Researcher: The target is a copper resistance protein D domain-containing protein from Halobacteria, with this sequence: MVLSHPTALLVRWLHVAGVAVAVGGAALTWAASHRADSTGRIDPAHTALAVAATYEWLFWGSLGVVVAAGVGNLGSLGPGVSPLETTWGTTLALKLAILTAFLAGSAVRTLWISFAAGRPSDDAISVTRLRTVYGVTTLTLLALVGFGEVLAHG

The starting design is a 93-residue minibinder: MQIILNFFEIQAELQVRLLKKFIKYLIKKYKKKNGNPEKVKKFKKRIKKALIRKFGLFLFFVGFGFKIFVNKKDVKKYKKIAKKFKKKLKKIQ

Predicted structure:
């Protein structure tokens, strides 16, 4: 079945929206951490951690939407395309391997944030580590978006 | 589709192993500063719940994508993998 125009637009829209939330949220969390790091005060540090905890929800939700849209894209390409099993399968396997590593790292990040948020409020908060983690997350997301575009468009 | 299902199954196994190790590390670190066994138990439950809820959201959206775009056989396989993964996360000591 040829994918209808409204369905194709919805899938693309969901993918773009999901990526925007994931990247934007990570960048915002980085910015909050950077501000907290530059002031050195405890109140901005607590705010940055709260933003990070909220972002972990947005991250897993938005990434679920992105993967769901990816499943839709694969379904729209399956029938009637040239034999892609060797090359296409290898490309897909590479994309999934990179995604797996990123999800593994993100799960560790989520646990670390849960640990940090669960400590008494008077404990020291490592805003430098928070800034670094979300900086790396933002850059990794941007790289994955760019890498995915290169693989799709070749 | 089998490649995608294999990805989820492999990812689930690797994630459980990694998270077991990291949760153990975090509990040891928390216990070092707070020796109260009841607080340690409560903390462990809280971080596990937080992780399971977020992965639940992720799996829910992916499952919705499967329902819309994928045949019933493969949706059933995905649901089985997702359920097994969540069950293993809940069993992490």
């Amino acid at each position: 079945m040829v994918l209808s125009h409204p369905t194709a637009l919805l899938v693309r829209w969901l993918h773009v929206a999901g990526v925007a939330v994931a990247v934007g949220g990570a960048a915002l969390t980085w910015a909050a951490s950077h501000r907290a790091d530059s002031t050195g005060r405890i109140d901005p540090a607590h705010t940055a951690l709260a933003v990070a905890a909220t972002y972990e929800w947005l991250f897993w939700g938005s990434l679920g939407v992105v993967v769901a849209a990816g499943v839709g894209n694969l379904g729209s390409l399956g029938p009637g395309v040239s034999p892609l099993e060797t090359t296409w399968g290898t490309t897909l396997a590479l994309k999934l391997a990179i995604l797996t590593a990123f999800l593994a790292g993100s799960a560790v990040r989520t646990l670390w944030i849960s640990f940090a948020a669960g400590r008494p409020s008077d404990d020291a908060i490592s805003v430098t580590r928070l800034r670094t983690v979300y900086g790396v997350t933002t850059l990794t997301l941007l790289a994955l978006v760019g890498f995915g575009e290169v693989l799709a468009h070749g | 589709m089998q490649i995608i299902l294999n990805f989820f199954e492999i990812q689930a196994e690797l994630q459980v192993r990694l998270l077991k190790k990291f949760i153990k590390y975090l509990i040891k670190k928390y216990k070092k500063k707070n020796g109260n066994p009841e607080k340690v138990k409560k903390f462990k439950k809280r971080i596990k719940k937080a992780l399971i809820r977020k992965f639940g959201l992720f799996l829910f959206f992916v499952g919705f994508g499967f329902k819309i775009f994928v045949n019933k056989k493969d949706v059933k396989k995905y649901k089985k993998i997702a359920k097994k993964f969540k069950k293993k996360l809940k069993k992490i000591q």

Where does it sit?

Modeller: Two binder helices lie against a mostly hydrophobic, helical surface. The first follows the target from Leu96 to Phe115, ending near its Arg119. The second crosses the target's Trp57 and Trp60, then a stretch rich in glycine and valine. All structures and effects here come from computation, not experiment.

Researcher: Take the binder swaps Phe69→Val and Val70→His. Phe69 rests on target Val11 and Gly72, while Val70 grazes target Val71. Does this mutant show enhanced predicted affinity?

Modeller: No, comparable, so the starting design remains the current lead. Val69 only brushes the target and His70 finds no stable partner, which suggests the Phe69 ring is dispensable.

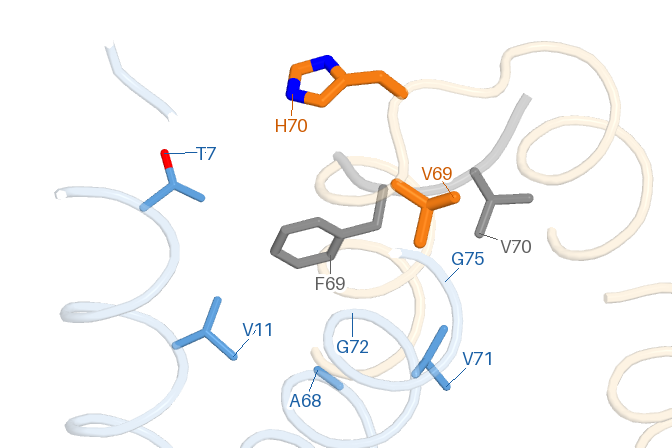
Phe69→Val and Val70→His near target Val11, Val71, Gly72 and Gly75, with old side chains gray, new ones orange and target residues blue. Only one of the repeated predictions is pictured each time, with dashes for its possible hydrogen bonds; the text counts only contacts that most of the models share.

Researcher: Leu57 lies against target Trp57 and Gly61, and Gly65 skims target Ala68 and Val71. Is the interaction likely to be reinforced by Leu57→Arg with Gly65→Pro?

Modeller: No, likely undermined severely. No reliable binding arrangement emerges. A charge on a nonpolar patch could be responsible, as could a proline disrupting the helix's backbone hydrogen bonds.

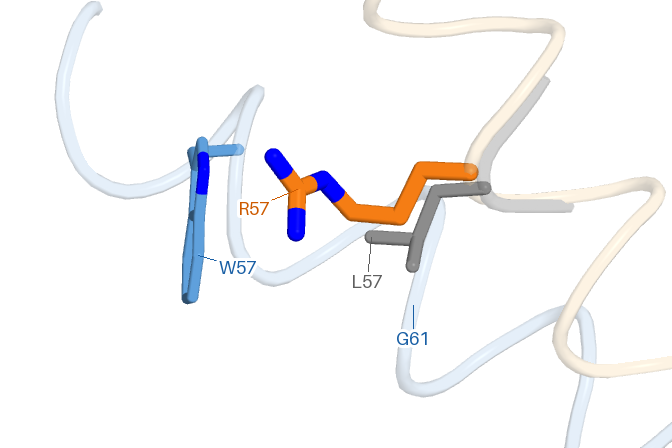
Leu57→Arg beside target Trp57 and Gly61.

Researcher: Lys33 sits near target Arg119, positive against positive, and Phe55 contacts target Trp60 and Ala107. Do Lys33→Glu and Phe55→Met impair predicted binding?

Modeller: No, they improve it, and this mutant becomes the current lead. Glu33 forms a salt bridge with target Arg119, while Met55 keeps both of the ring's partners. Turning repulsion into attraction is a plausible reason, but the flexible methionine may also fit better.

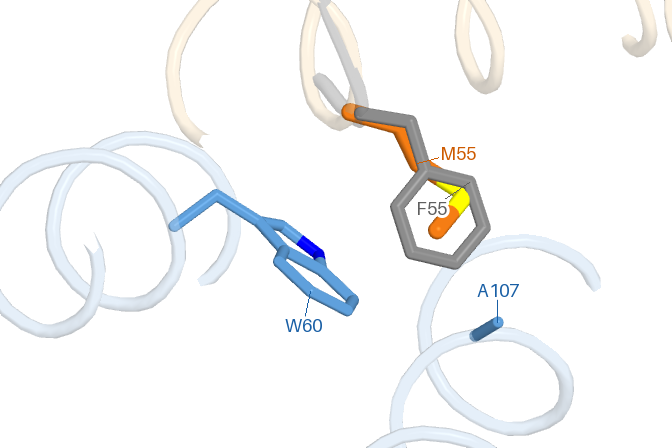
Phe55→Met beside target Trp60 and Ala107.

Researcher: Leu14 grazes target Thr100, and Phe69 now meets target Leu3, Val11 and Gly72. Do Leu14→Gln and Phe69→Pro enhance predicted affinity over the current lead?

Modeller: No, it is greatly diminished. Gln14 has no lasting contact, Pro69 keeps only target Leu3, and binder Gln15 loses a hydrogen bond to the backbone of target Leu103. Since valine was tolerated at 69, I suspect proline's backbone constraint or the polar residue at 14 more than the missing ring.

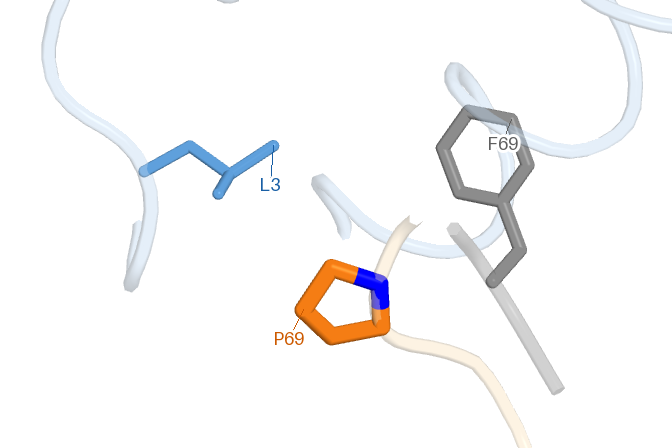
Phe69→Pro near target Leu3, with the old binder superimposed on the new pose.

Researcher: Glu33 pairs with target Arg119, and Phe61 covers target Gly61, Gly64 and Val65. Are Glu33→Gln and Phe61→Trp likely to reinforce the interaction?

Modeller: No, it is likely left as is, and the lead stands. Gln33 hardly reaches the arginine, and Trp61 retains target Gly64 and Val65. Perhaps avoiding repulsion matters more than making a salt bridge, unless the tryptophan masks a loss.

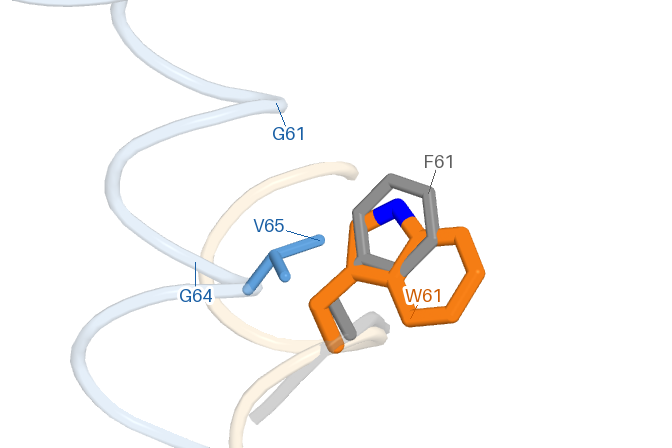
Phe61→Trp over target Gly61, Gly64 and Val65.

Researcher: Leu26 leans on target Leu111 and Phe115, and Leu51 on target Ala107, Thr110 and Leu111. Do Leu26→Ala and Leu51→Met impair modelled binding?

Modeller: No, it is left intact, with no change of lead. Ala26 keeps only target Phe115, while Met51 keeps all three partners. Methionine seems a fair hydrophobic substitute, and position 26 apparently needs little bulk.

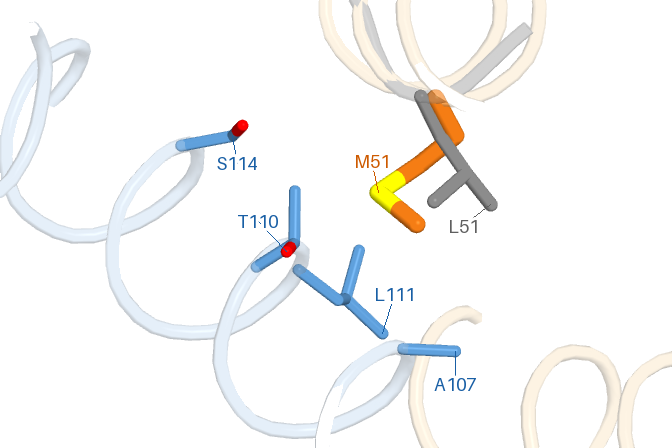
Leu51→Met among target Ala107, Thr110, Leu111 and Ser114.

Researcher: Val70, in the loop after the second helix, only brushes target Val71. Does the Val70→Phe mutant show enhanced predicted affinity?

Modeller: Yes, enhanced, and it becomes the current lead. Phe70 settles against target Val71 and Gly75. Glycine has no side chain, so the ring probably covers surface that valine cannot reach. Binder Gln15 also moves its hydrogen bond from the backbone of target Leu103 to that of Thr100.

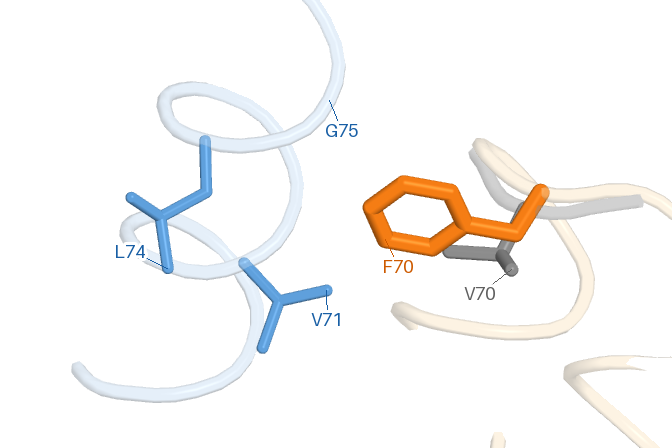
Val70→Phe beside target Val71, Leu74 and Gly75.

Researcher: Phe66 also rests on target Val71. Is the interaction likely to be reinforced by Phe66→Tyr?

Modeller: No, likely unchanged, so the lead stays. Tyr66 makes the same contact, and its hydroxyl finds no target partner, so the ring presumably does the work in both.

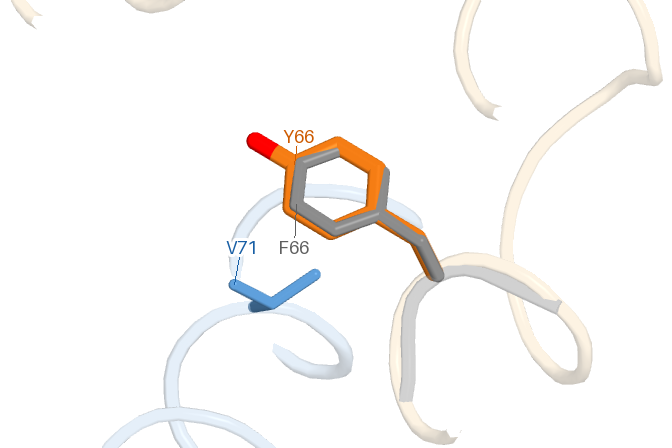
Phe66→Tyr beside target Val71.

Researcher: Phe22 sits against target Val108 and Leu111, and Phe70 against target Val71 and Gly75. Do Phe22→Arg and Phe70→Leu impair predicted binding?

Modeller: Yes, it is badly impaired, and the binder has no dependable placement. Burying arginine among hydrophobic side chains is the likelier cause, since earlier designs dock without a ring at 70, but the two swaps are not separated.

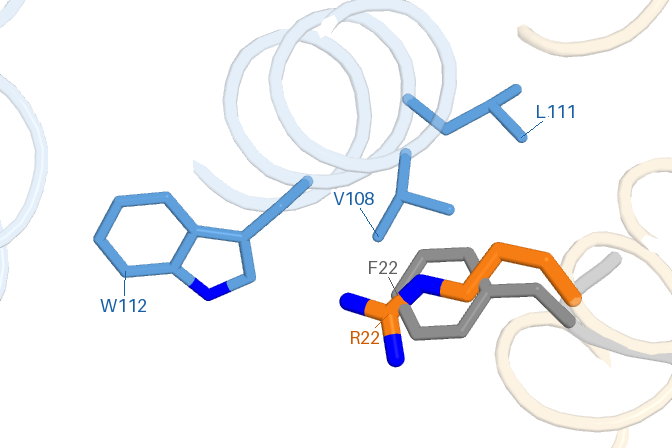
Phe22→Arg near target Val108, Leu111 and Trp112, with the mutant superimposed on the earlier design's pose.

Researcher: In the current lead, Phe7 just reaches target Thr100, and Gly65 skims target Ala68 and Val71. Do Phe7→Tyr and Gly65→Ala enhance predicted affinity?

Modeller: Yes, enhanced, and both swaps carry forward in a new lead. Tyr7 lies against target Leu96 and Thr100 and hydrogen bonds to the threonine, while neighbouring binder Phe8 gains both residues as partners. Ala65 nestles against target Ala68 and Val71, and alanine generally stabilizes a helix better than glycine. Either swap, or both, could account for the gain.

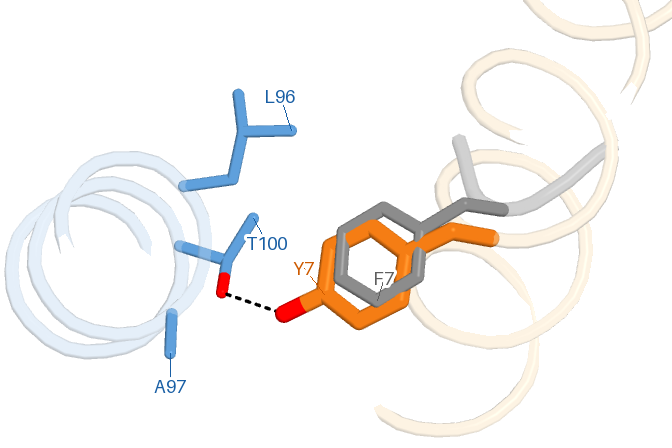
Phe7→Tyr beside target Leu96, Ala97 and Thr100.

Researcher: Gln11 contacts target Thr100. Is Gln11→Leu likely to reinforce the interaction?

Modeller: No, it is likely left as is, and the lead holds. Leu11 adds target Leu96, but binder Tyr7 trades its hydrogen bond with target Thr100 for one to the backbone of target Ala93. Gains and losses may cancel.

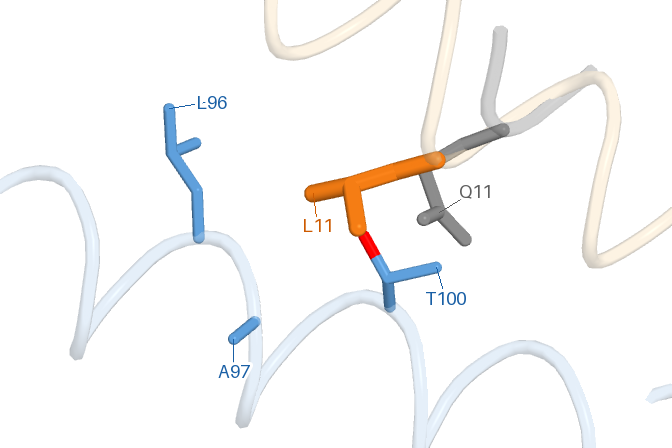
Gln11→Leu beside target Leu96, Ala97 and Thr100.

Researcher: Leu26 meets target Leu111 and Phe115, and Phe61 spans target Gly61, Gly64 and Val65. Do Leu26→Gln and Phe61→Arg impair modelled binding?

Modeller: Yes, heavily. Gln26 scarcely meets target Phe115. Arg61 hydrogen bonds to the backbone of target Gly61 but loses target Val65. Alanine at 26 and tryptophan at 61 were both accepted, so polarity at one or both sites looks a likelier problem than size.

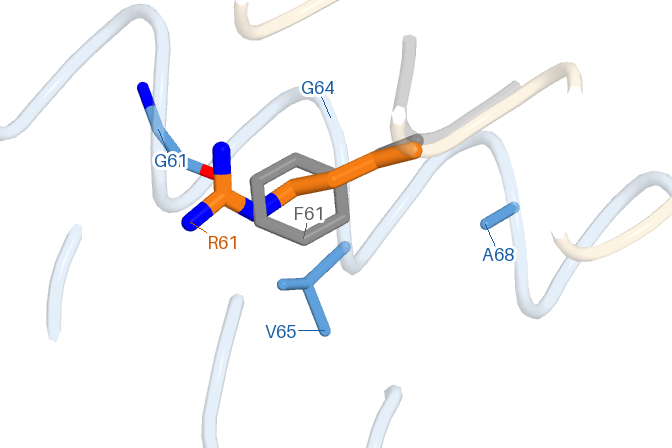
Phe61→Arg over target Gly61, Gly64, Val65 and Ala68.

Researcher: Ile3 makes no consistent contact with the target. Does the Ile3→Gln mutant show enhanced predicted affinity?

Modeller: No, comparable, and it is not kept. Gln3 only grazes target Leu84. This position seems too peripheral for its polarity to matter.

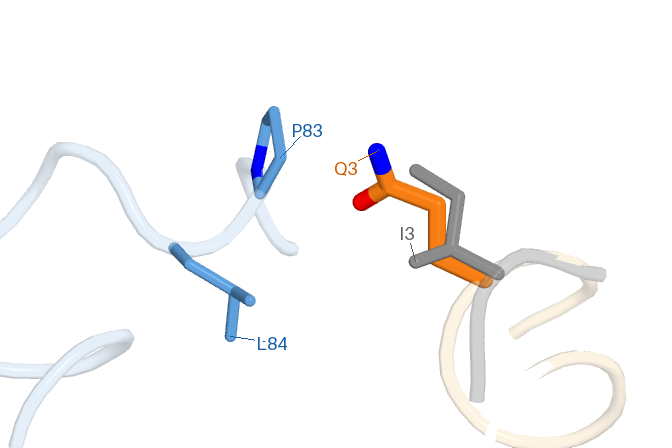
Ile3→Gln near target Pro83 and Leu84.

Researcher: Leu18 rests on target Val108, and Val62 on target Val67. Are Leu18→Val and Val62→Ile likely to reinforce the interaction?

Modeller: No, they likely undermine it. Val18 hardly reaches its partner, Ile62 keeps the same one, and binder Ile4 and Phe8 lose target Leu96. Valine is shorter than leucine and less suited to helices, which may loosen the first helix, though crowding by isoleucine is also possible.

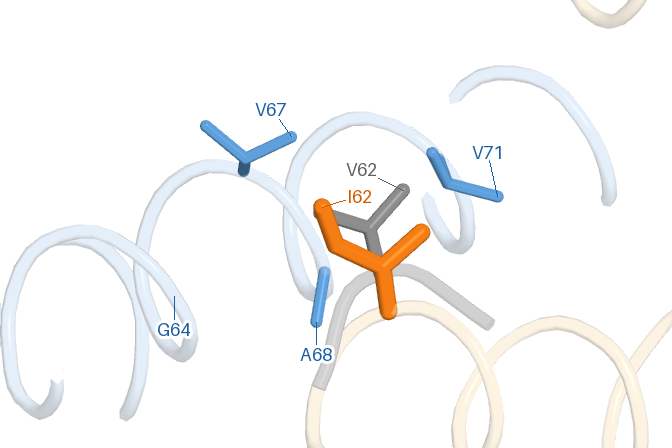
Val62→Ile among target Gly64, Val67, Ala68 and Val71.

Researcher: Lys54 lies along target Glu56, Trp57 and Trp60, and Phe61 over target Gly61, Gly64 and Val65. Do Lys54→His and Phe61→Pro impair predicted binding?

Modeller: No, it is left intact, though the lead is not displaced. His54 keeps lysine's partners and adds target Thr110, while Pro61 retains only target Gly64. So a ring as large as phenylalanine's seems optional at 61. The contacts do not explain why this helix tolerates a proline here.

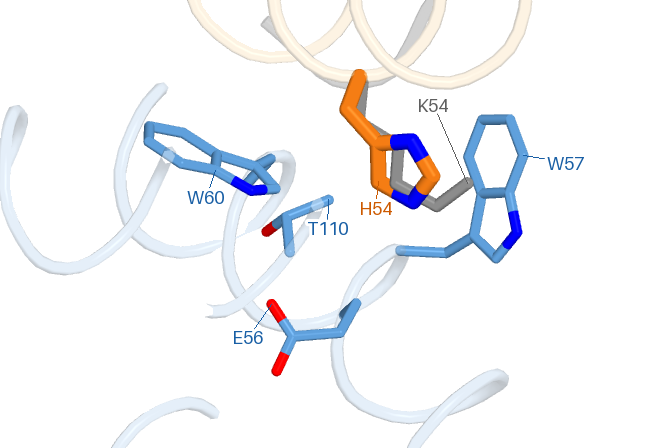
Lys54→His among target Glu56, Trp57, Trp60 and Thr110.

Researcher: Leu51 contacts target Ala107, Thr110 and Leu111. Phe58 reaches target Trp60, Leu63, Gly64, Val67 and Leu103. Do Leu51→Pro and Phe58→Leu enhance predicted affinity?

Modeller: No, it is sharply diminished, and the binder shifts on the target. Pro51 loses its hold, and Leu58 keeps only target Trp60. Both original residues sit centrally, so lost packing at either is a plausible cause, as is helix distortion by the proline.

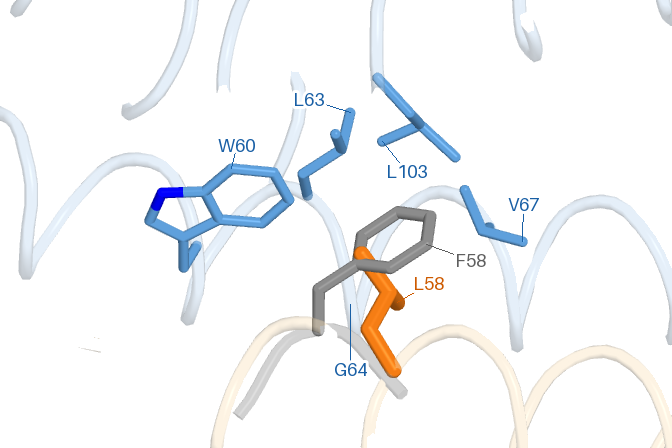
Phe58→Leu near target Trp60, Leu63, Gly64, Val67 and Leu103.

Researcher: Ile4 touches target Leu96, and Leu19 touches target Ala107. Is the interaction likely to be reinforced by Ile4→Phe with Leu19→Ile?

Modeller: No, likely left as is, so neither is kept. Both new residues retain those partners. Binder Leu18 gains target Ala104, while Tyr7 and Phe8 lose target Leu96, so the packing seems merely redistributed.

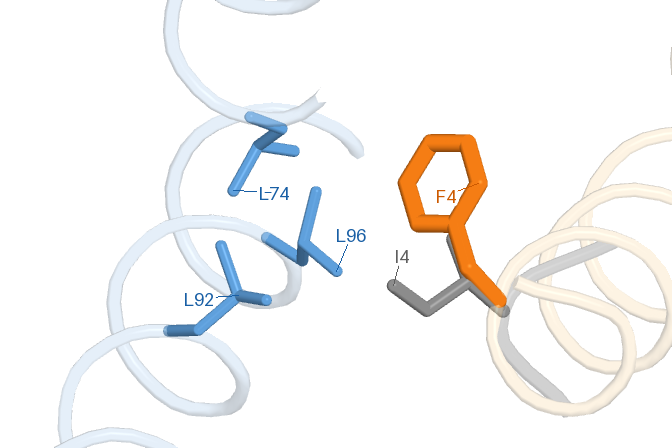
Ile4→Phe near target Leu74, Leu92 and Leu96.

Researcher: Which design comes out best overall?

Modeller: The one carrying Phe7→Tyr, Lys33→Glu, Phe55→Met, Gly65→Ala and Val70→Phe. Its predicted binding is far better than the starting design's, and its interface is modelled with confidence. Its sequence is: MQIILNYFEIQAELQVRLLKKFIKYLIKKYKKENGNPEKVKKFKKRIKKALIRKMGLFLFFVGFAFKIFFNKKDVKKYKKIAKKFKKKLKKIQ

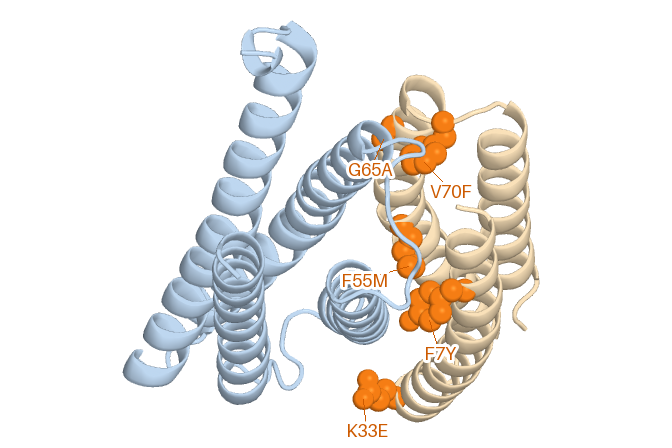
The whole final complex, with the target pale blue, the binder pale orange and the side chains that differ from the start as orange spheres.

Researcher: What does this target want from a binder?

Modeller: The predictions favor two helices presenting a continuous hydrophobic face. On the first, binder Leu18 and Phe22 cover target Val108, Leu111 and Trp112. On the second, leucine or methionine at 51 meets target Ala107 to Leu111, and Phe58 bridges target Trp60, Val67 and Leu103. Where the two proteins lie close, a small alanine at binder position 65 suits target Ala68 and Val71.

At the edges, they favor phenylalanine at 70 over target Gly75, the only gain traced to a single swap. They also favor tyrosine at 7 hydrogen bonding to target Thr100, and an acidic or neutral residue at 33 facing target Arg119. Binder positions 3, 4, 11, 19, 54 and 66 accept the alternatives tried.

The patterns to avoid come from paired swaps, so each is an inference: arginine on the nonpolar face at binder positions 22, 57 or 61, glutamine at 14 or 26, smaller side chains at 18 or 58, and proline at 51, 65 or 69.